Researcher: The target is a DUF779 domain-containing protein from Bacillales. Its binding site consists of loops flanked by helices and strands, and the binder is a nanobody.

Target sequence: MVKRVEVTPEALQMIRFLKEKHGPIMFHQSGGCCEGSAPMCYKQGDFQVGSVDLLLETIDEDVPFYMHEALYRYNKHTQIIVDLIDGFGSGFSLESLEGKSFLSRSRMFTDEEYAEIKKSL

Starting nanobody: EVQLVESGGGLVQPGGSLRLSCAASGFTFSSNAMAWYRQAPGKGRELVAGIMPTGSTFYADSVKGRFTISRDNAKNTLYLQMNSLRPEDTAVYYCAADLWDYSSGYPLGTYWGQGTLVTVSS

Computed backbone of the complex, before any changes:
Amino acid sequence: MVKRVEVTPEALQMIRFLKEKHGPIMFHQSGGCCEGSAPMCYKQGDFQVGSVDLLLETIDEDVPFYMHEALYRYNKHTQIIVDLIDGFGSGFSLESLEGKSFLSRSRMFTDEEYAEIKKSL
Amino acid sequence: EVQLVESGGGLVQPGGSLRLSCAASGFTFSSNAMAWYRQAPGKGRELVAGIMPTGSTFYADSVKGRFTISRDNAKNTLYLQMNSLRPEDTAVYYCAADLWDYSSGYPLGTYWGQGTLVTVSS
């Protein structure tokens, strides 16, 4: 079954490291300028999830990925792929302490994939 | 208008202590994440410590166990207690606030103070 959010091997390794170091974590991506243009990683409960935030996927069984509904409308035909690069983000995302930065890459769903995935949200 | 004003920097010998303060105004202090960053000469700015509205804290490995971030919501003031200072802690230290409009779910941006210089010289 295709997922709305996938992760690269490098991002998954960092996600598991951050879970070990900090306990339960979450992602939020708003699509606003600056920090909001990338997925931000927080300890669960440290970011106030609002009614405008959609639970898009649960990564690695227990890491919720939230997306602002306005960004979701722009991305509803795309799979989000969380990747990891070297560098320092400008936000308070947990991977910044490790000298890394999460980012979103994307690809279009095929027509067949989208027909299946739109049933789930 | 958002303002962050740091104080408490200075010259200190290795092994010494300093307490930095950041007076905040122009936003709801208790509802927003706050952090300390530092920038050493010729280096990029790095995250040192952060504190979330929930009270949870996080630290860079290089300062964990030596530095303590805290906040006083009644005084709208963020603190950084720096103990066991080392020459590599020499940097300009910046207070930062990560502001959000939670009703819209959009970030309002990261706001910065002017910085306060900490020099640790042997």

Modeller: All structures and binding outcomes here are computed predictions, with nothing measured. Numbering runs sequentially along each chain, without an antibody scheme. Initially, binder A33, A35, Y37, A96 and D98 surround target F92, while CDR2 meets target D46 and CDR3 reaches target S30 and H68.

Researcher: Binder D98, in CDR3, rests against target F92. Is D98→V an improvement?

Modeller: No, a predicted regression, so the starting design remains the current lead. Valine contacts target G91 instead, and binder Y106 loses target H68. A branched, nonpolar side chain may seat this loop less well.

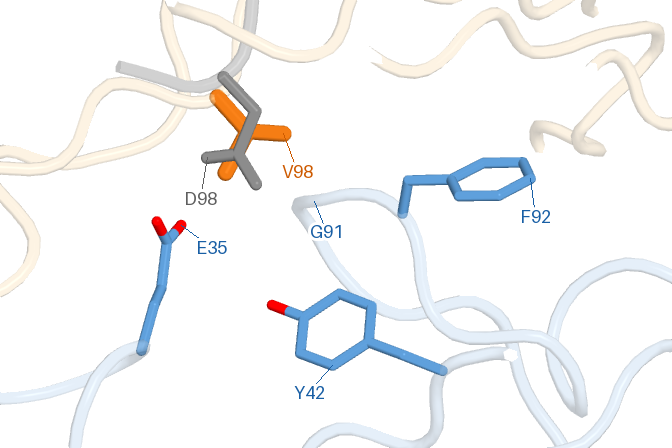
D98→V near target E35, Y42, G91 and F92, with the old side chain gray, the new one orange and target residues blue. The close-ups each come from a single predicted structure, whose polar contacts are dashed; the text follows the consensus of the predictions, so the two can differ.

Researcher: Binder T57, in CDR2, hydrogen-bonds through its backbone to target K43, and P107, in CDR3, grazes target S30, G32, C33 and G36. Does the mutant with T57→V and P107→K retain less affinity?

Modeller: No, it is predicted to hold more, and becomes the current lead. V57 has no steady contact, but the K107 backbone bonds to target S30. Binder T54 also settles against target D46, and binder T110 bonds to the target G91 backbone. These contacts may help, though neither substitution can be credited alone.

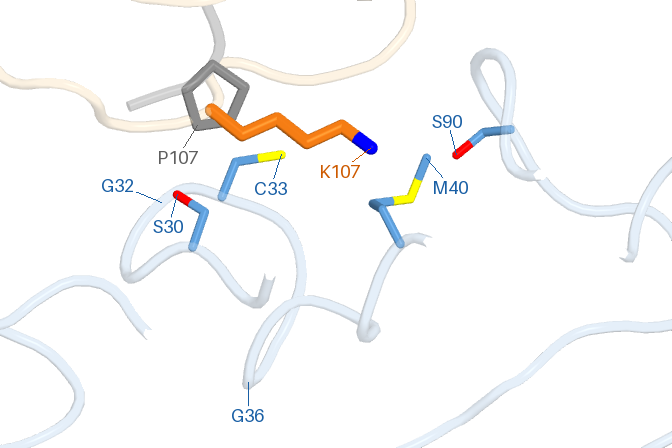
P107→K with target S30, G32, C33, G36, M40 and S90.

Researcher: Binder K107 now has that backbone bond to target S30. What is the verdict on K107→E?

Modeller: Unfavourable; predicted binding goes down, so lysine stays. Glutamate only brushes target S30 and S37, and binder Y106 loses target G32. A negative charge may be unwelcome in a region containing target E35.

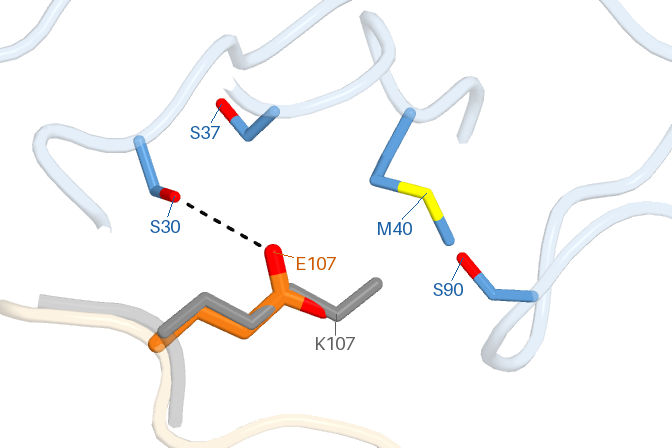
K107→E with target S30, S37, M40 and S90.

Researcher: Binder T110, in CDR3, hydrogen-bonds to the target G91 backbone. Is binding gained or reduced with T110→K?

Modeller: Neither; it is about unchanged in the prediction, and threonine is kept. Lysine bonds to the backbones of target G89 and S90, and through its own backbone to target E35. This looks like an even exchange of polar contacts.

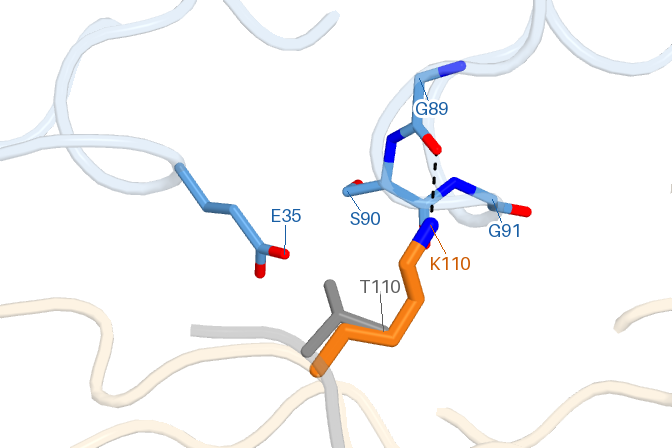
T110→K with target E35, G89, S90 and G91.

Researcher: Binder Y106, in CDR3, lies against target G31, G32, H68 and A70, while T110 bonds to target G91. Do Y106→N and T110→R together enhance binding?

Modeller: No, modelled binding is diminished, and both are dropped. N106 keeps target G32 and hydrogen-bonds to H68, but loses G31 and A70. R110 bonds to the target G89 backbone and lies along S90 and G91. Losing the broad aromatic ring could be the cost, but this mutant does not separate the substitutions.

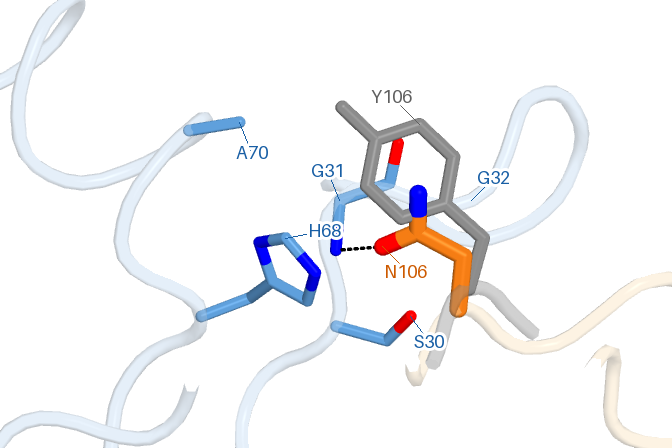
Y106→N with target S30, G31, G32, H68 and A70.

Researcher: The backbone of binder S104, in CDR3, bonds to target H68. What happens to binding with S104→H?

Modeller: Predicted binding stays put, so serine remains. Histidine makes the same bond, probably because a backbone contact asks little of the side chain.

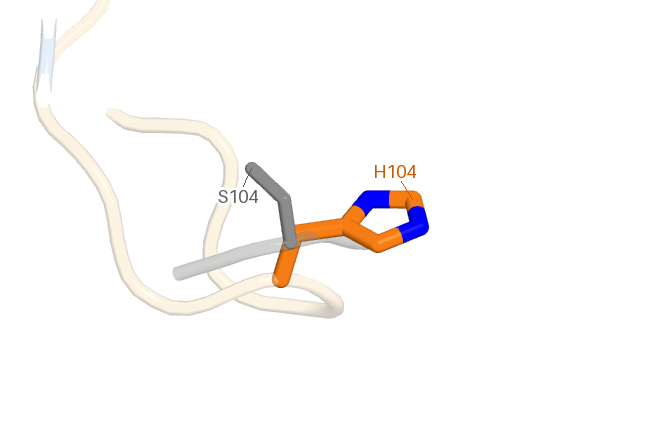
S104→H, with no target residue close enough to be drawn.

Researcher: Binder G50, in CDR2, has no consistent target contact. Does G50→R improve binding?

Modeller: No, it is a large predicted regression, and glycine stays. Arginine presses against target F92 and bonds to its backbone. Binder Y37 gains contacts with target S90 and G91, while binder T110 loses its G91 bond. Despite the added contacts, a bulky, charged group probably disturbs the fit around the target's phenylalanine.

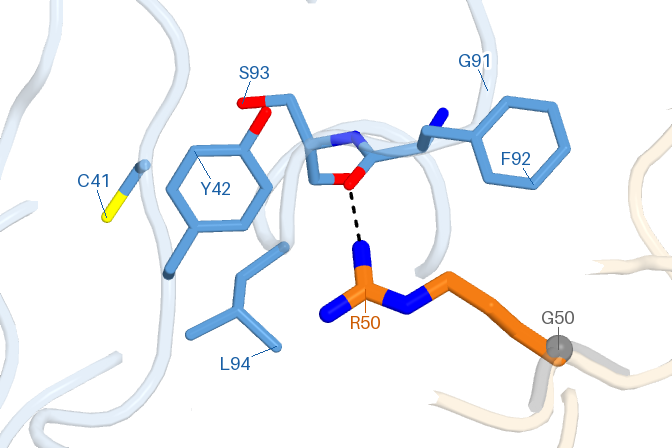
G50→R with target C41, Y42, G91, F92, S93 and L94.

Researcher: Binder G109, in CDR3, also lacks a lasting contact. Does G109→L retain less affinity than the current lead?

Modeller: No, it is expected to retain about the same, and is not adopted. Leucine finds no steady partner either, so its added bulk apparently contributes little.

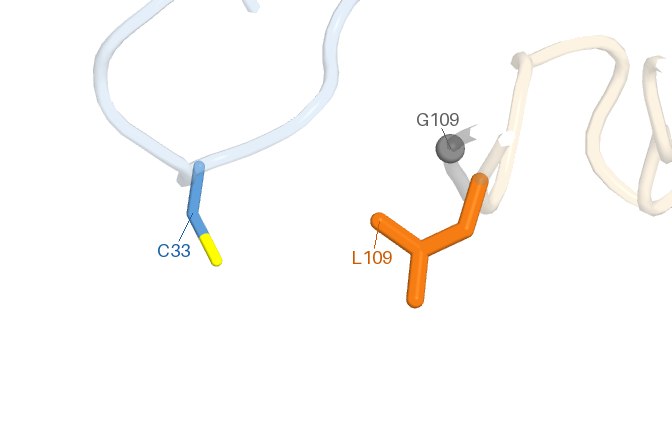
G109→L with target C33.

Researcher: Back at binder K107, whose backbone bonds to target S30, what verdict would you give K107→I?

Modeller: Unfavourable; computed binding falls, and lysine is retained. Isoleucine preserves the S30 bond, so that contact does not explain the difference. This position may prefer a flexible, polar side chain without negative charge to a branched, nonpolar one.

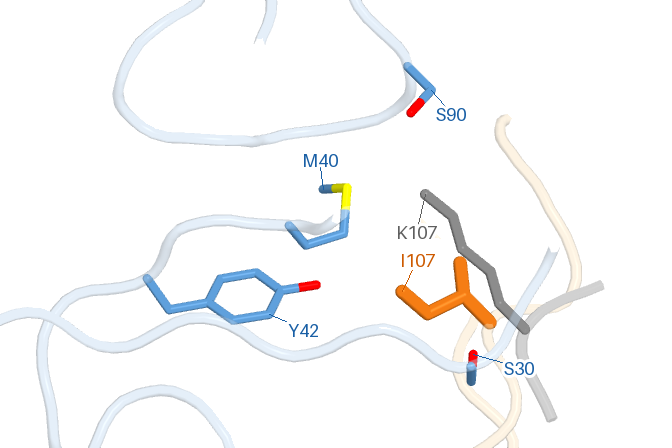
K107→I with target S30, M40, Y42 and S90.

Researcher: Starting from that same lysine and its bond to target S30, is binding gained or reduced with K107→R?

Modeller: Gained, in the prediction, making this the current lead. Arginine keeps the S30 bond, forms a salt bridge with target E35, bonds to that residue's backbone, and rests against target G36 and M40. Binder T110 trades its bond to target G91 for one to E35. Arginine's long reach and broad charged tip probably engage this acidic spot better than lysine does.

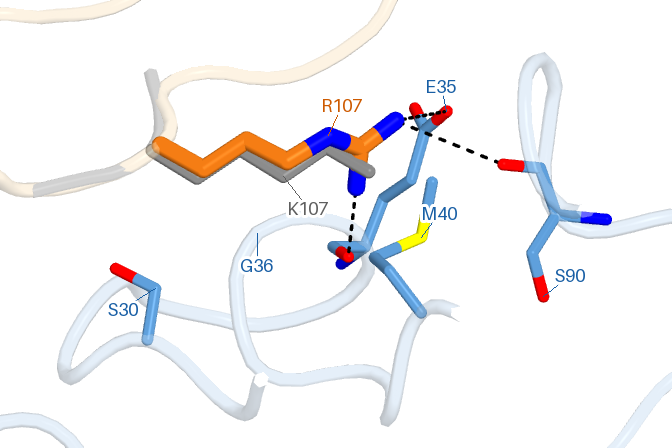
K107→R with target S30, E35, G36, M40 and S90.

Researcher: Binder F58, in CDR2, leans on target L97. Is binding enhanced by F58→Y?

Modeller: Yes, predicted binding is enhanced, and this mutant becomes the current lead. Tyrosine contacts target H22, K43, L94 and L97 and hydrogen-bonds to D46. Binder M52 also reaches target F92, and binder T110 regains its G91 bond. The likely advantage is a ring that still suits the leucines, carrying a hydroxyl that suits the aspartate.

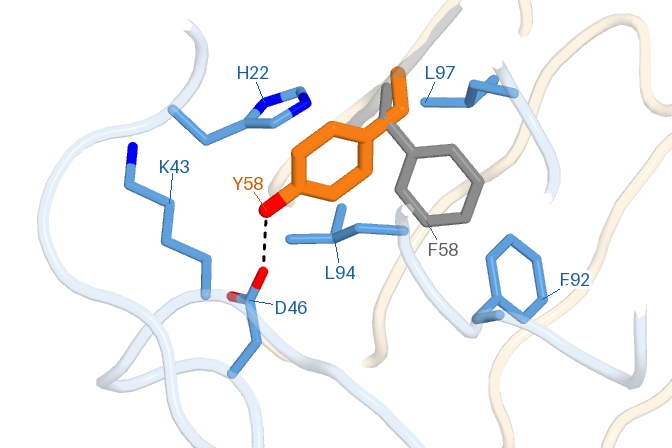
F58→Y with target H22, K43, D46, F92, L94 and L97.

Researcher: Binder S31, in CDR1, makes no persistent target contact. If S31→I is introduced, what happens?

Modeller: Modelled binding stays put, and serine is kept. Isoleucine does not engage the target either, presumably because it sits outside the interface.

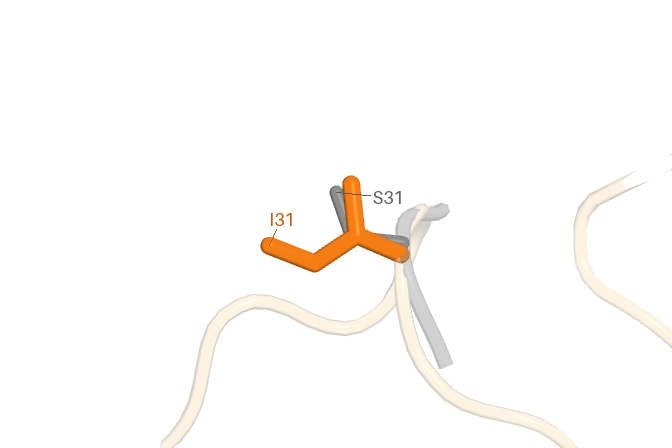
S31→I, with no target residue near enough to show.

Researcher: Binder M34, also in CDR1, only skims target F92. Does M34→D represent an improvement?

Modeller: No; predicted binding is neither better nor worse, so methionine remains. Aspartate has no steady contact, suggesting that the glancing touch matters little. That does not establish whether the nanobody's fold tolerates a charge here.

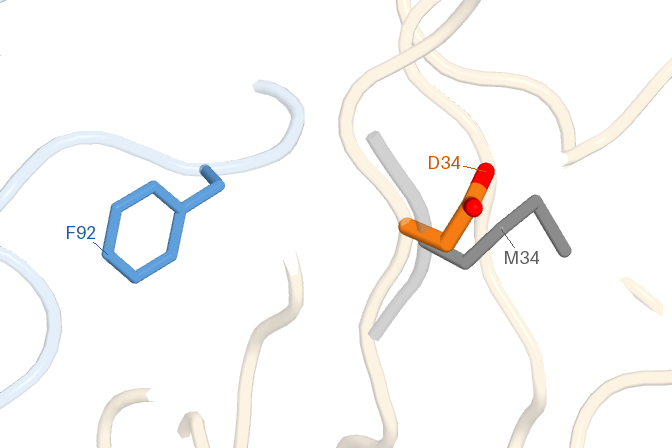
M34→D with target F92.

Researcher: Binder A35, in CDR1, touches target F92, and R107 engages target S30, E35, G36 and M40. Does the mutant with A35→L and R107→N retain less affinity?

Modeller: No, its predicted affinity is about the same, and the current lead stands. L35 still touches target F92, while N107 keeps only the backbone bond to S30. Binder T110 loses its bonds to target E35, and binder D98 gains one to the F92 backbone. Leucine might offset the lost arginine contacts, or asparagine might serve adequately; the pair leaves this unresolved.

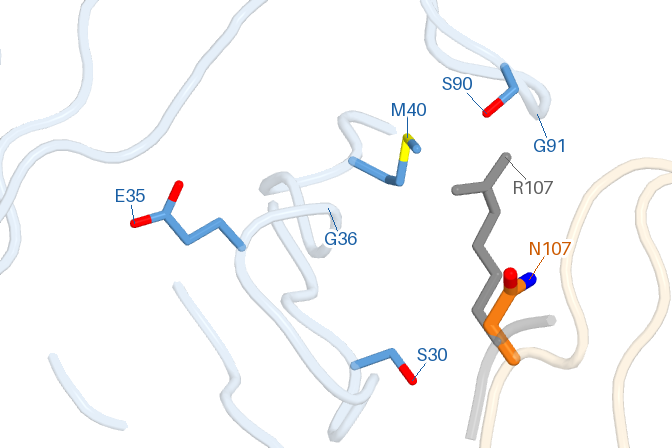
R107→N with target S30, E35, G36, M40, S90 and G91.

Researcher: Binder T54, in CDR2, touches and hydrogen-bonds to target D46. What is your verdict on T54→N?

Modeller: Neutral; computed binding is flat, and threonine stays. Asparagine preserves those contacts and adds a bond to the target G45 backbone without evident benefit. Either small polar side chain seems to satisfy the aspartate.

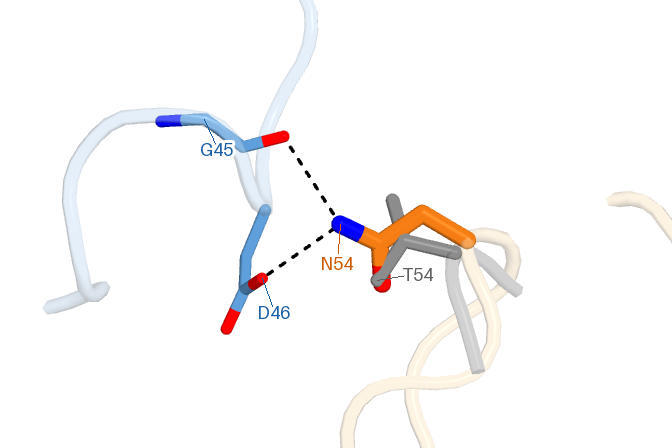
T54→N with target G45 and D46.

Researcher: Which design comes out best overall?

Modeller: The one carrying T57→V, F58→Y and P107→R. It is predicted to bind far better than the start, with a confidently modelled interface.

Its sequence: EVQLVESGGGLVQPGGSLRLSCAASGFTFSSNAMAWYRQAPGKGRELVAGIMPTGSVYYADSVKGRFTISRDNAKNTLYLQMNSLRPEDTAVYYCAADLWDYSSGYRLGTYWGQGTLVTVSS

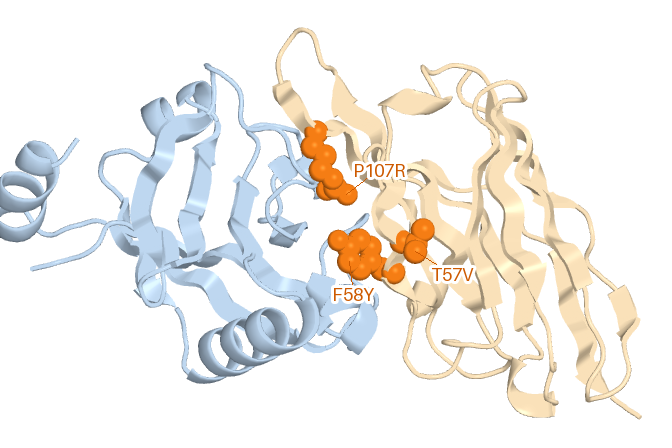
The whole final complex, with the target pale blue, the binder pale orange and side chains that differ from the start as orange spheres.

Researcher: What does this target want from a binder?

Modeller: The predictions favour a snug, largely nonpolar surround for target F92, supplied by binder A33, A35 and M52, with glycine left at 50. Binder framework residues Y37, R45 and W112 meet target F88. In CDR2, the predictions favour tyrosine at 58, spanning target L94, L97 and D46, alongside small hydrogen-bond donors at 54 and 56 facing that aspartate.

In CDR3, aromatic W100 covers target H28, S30 and F47, and Y106 covers target G31, G32, H68 and A70, though neither ring's contribution is isolated. Arginine at binder 107 is favoured opposite target E35, with asparagine matching it in a mutant that also carries L35.

The predictions argue against arginine at binder 50, valine at 98, glutamate or isoleucine at 107, and N106 combined with R110. They show little to gain from nonpolar bulk at 31 or 109, where it finds no steady partner on the target.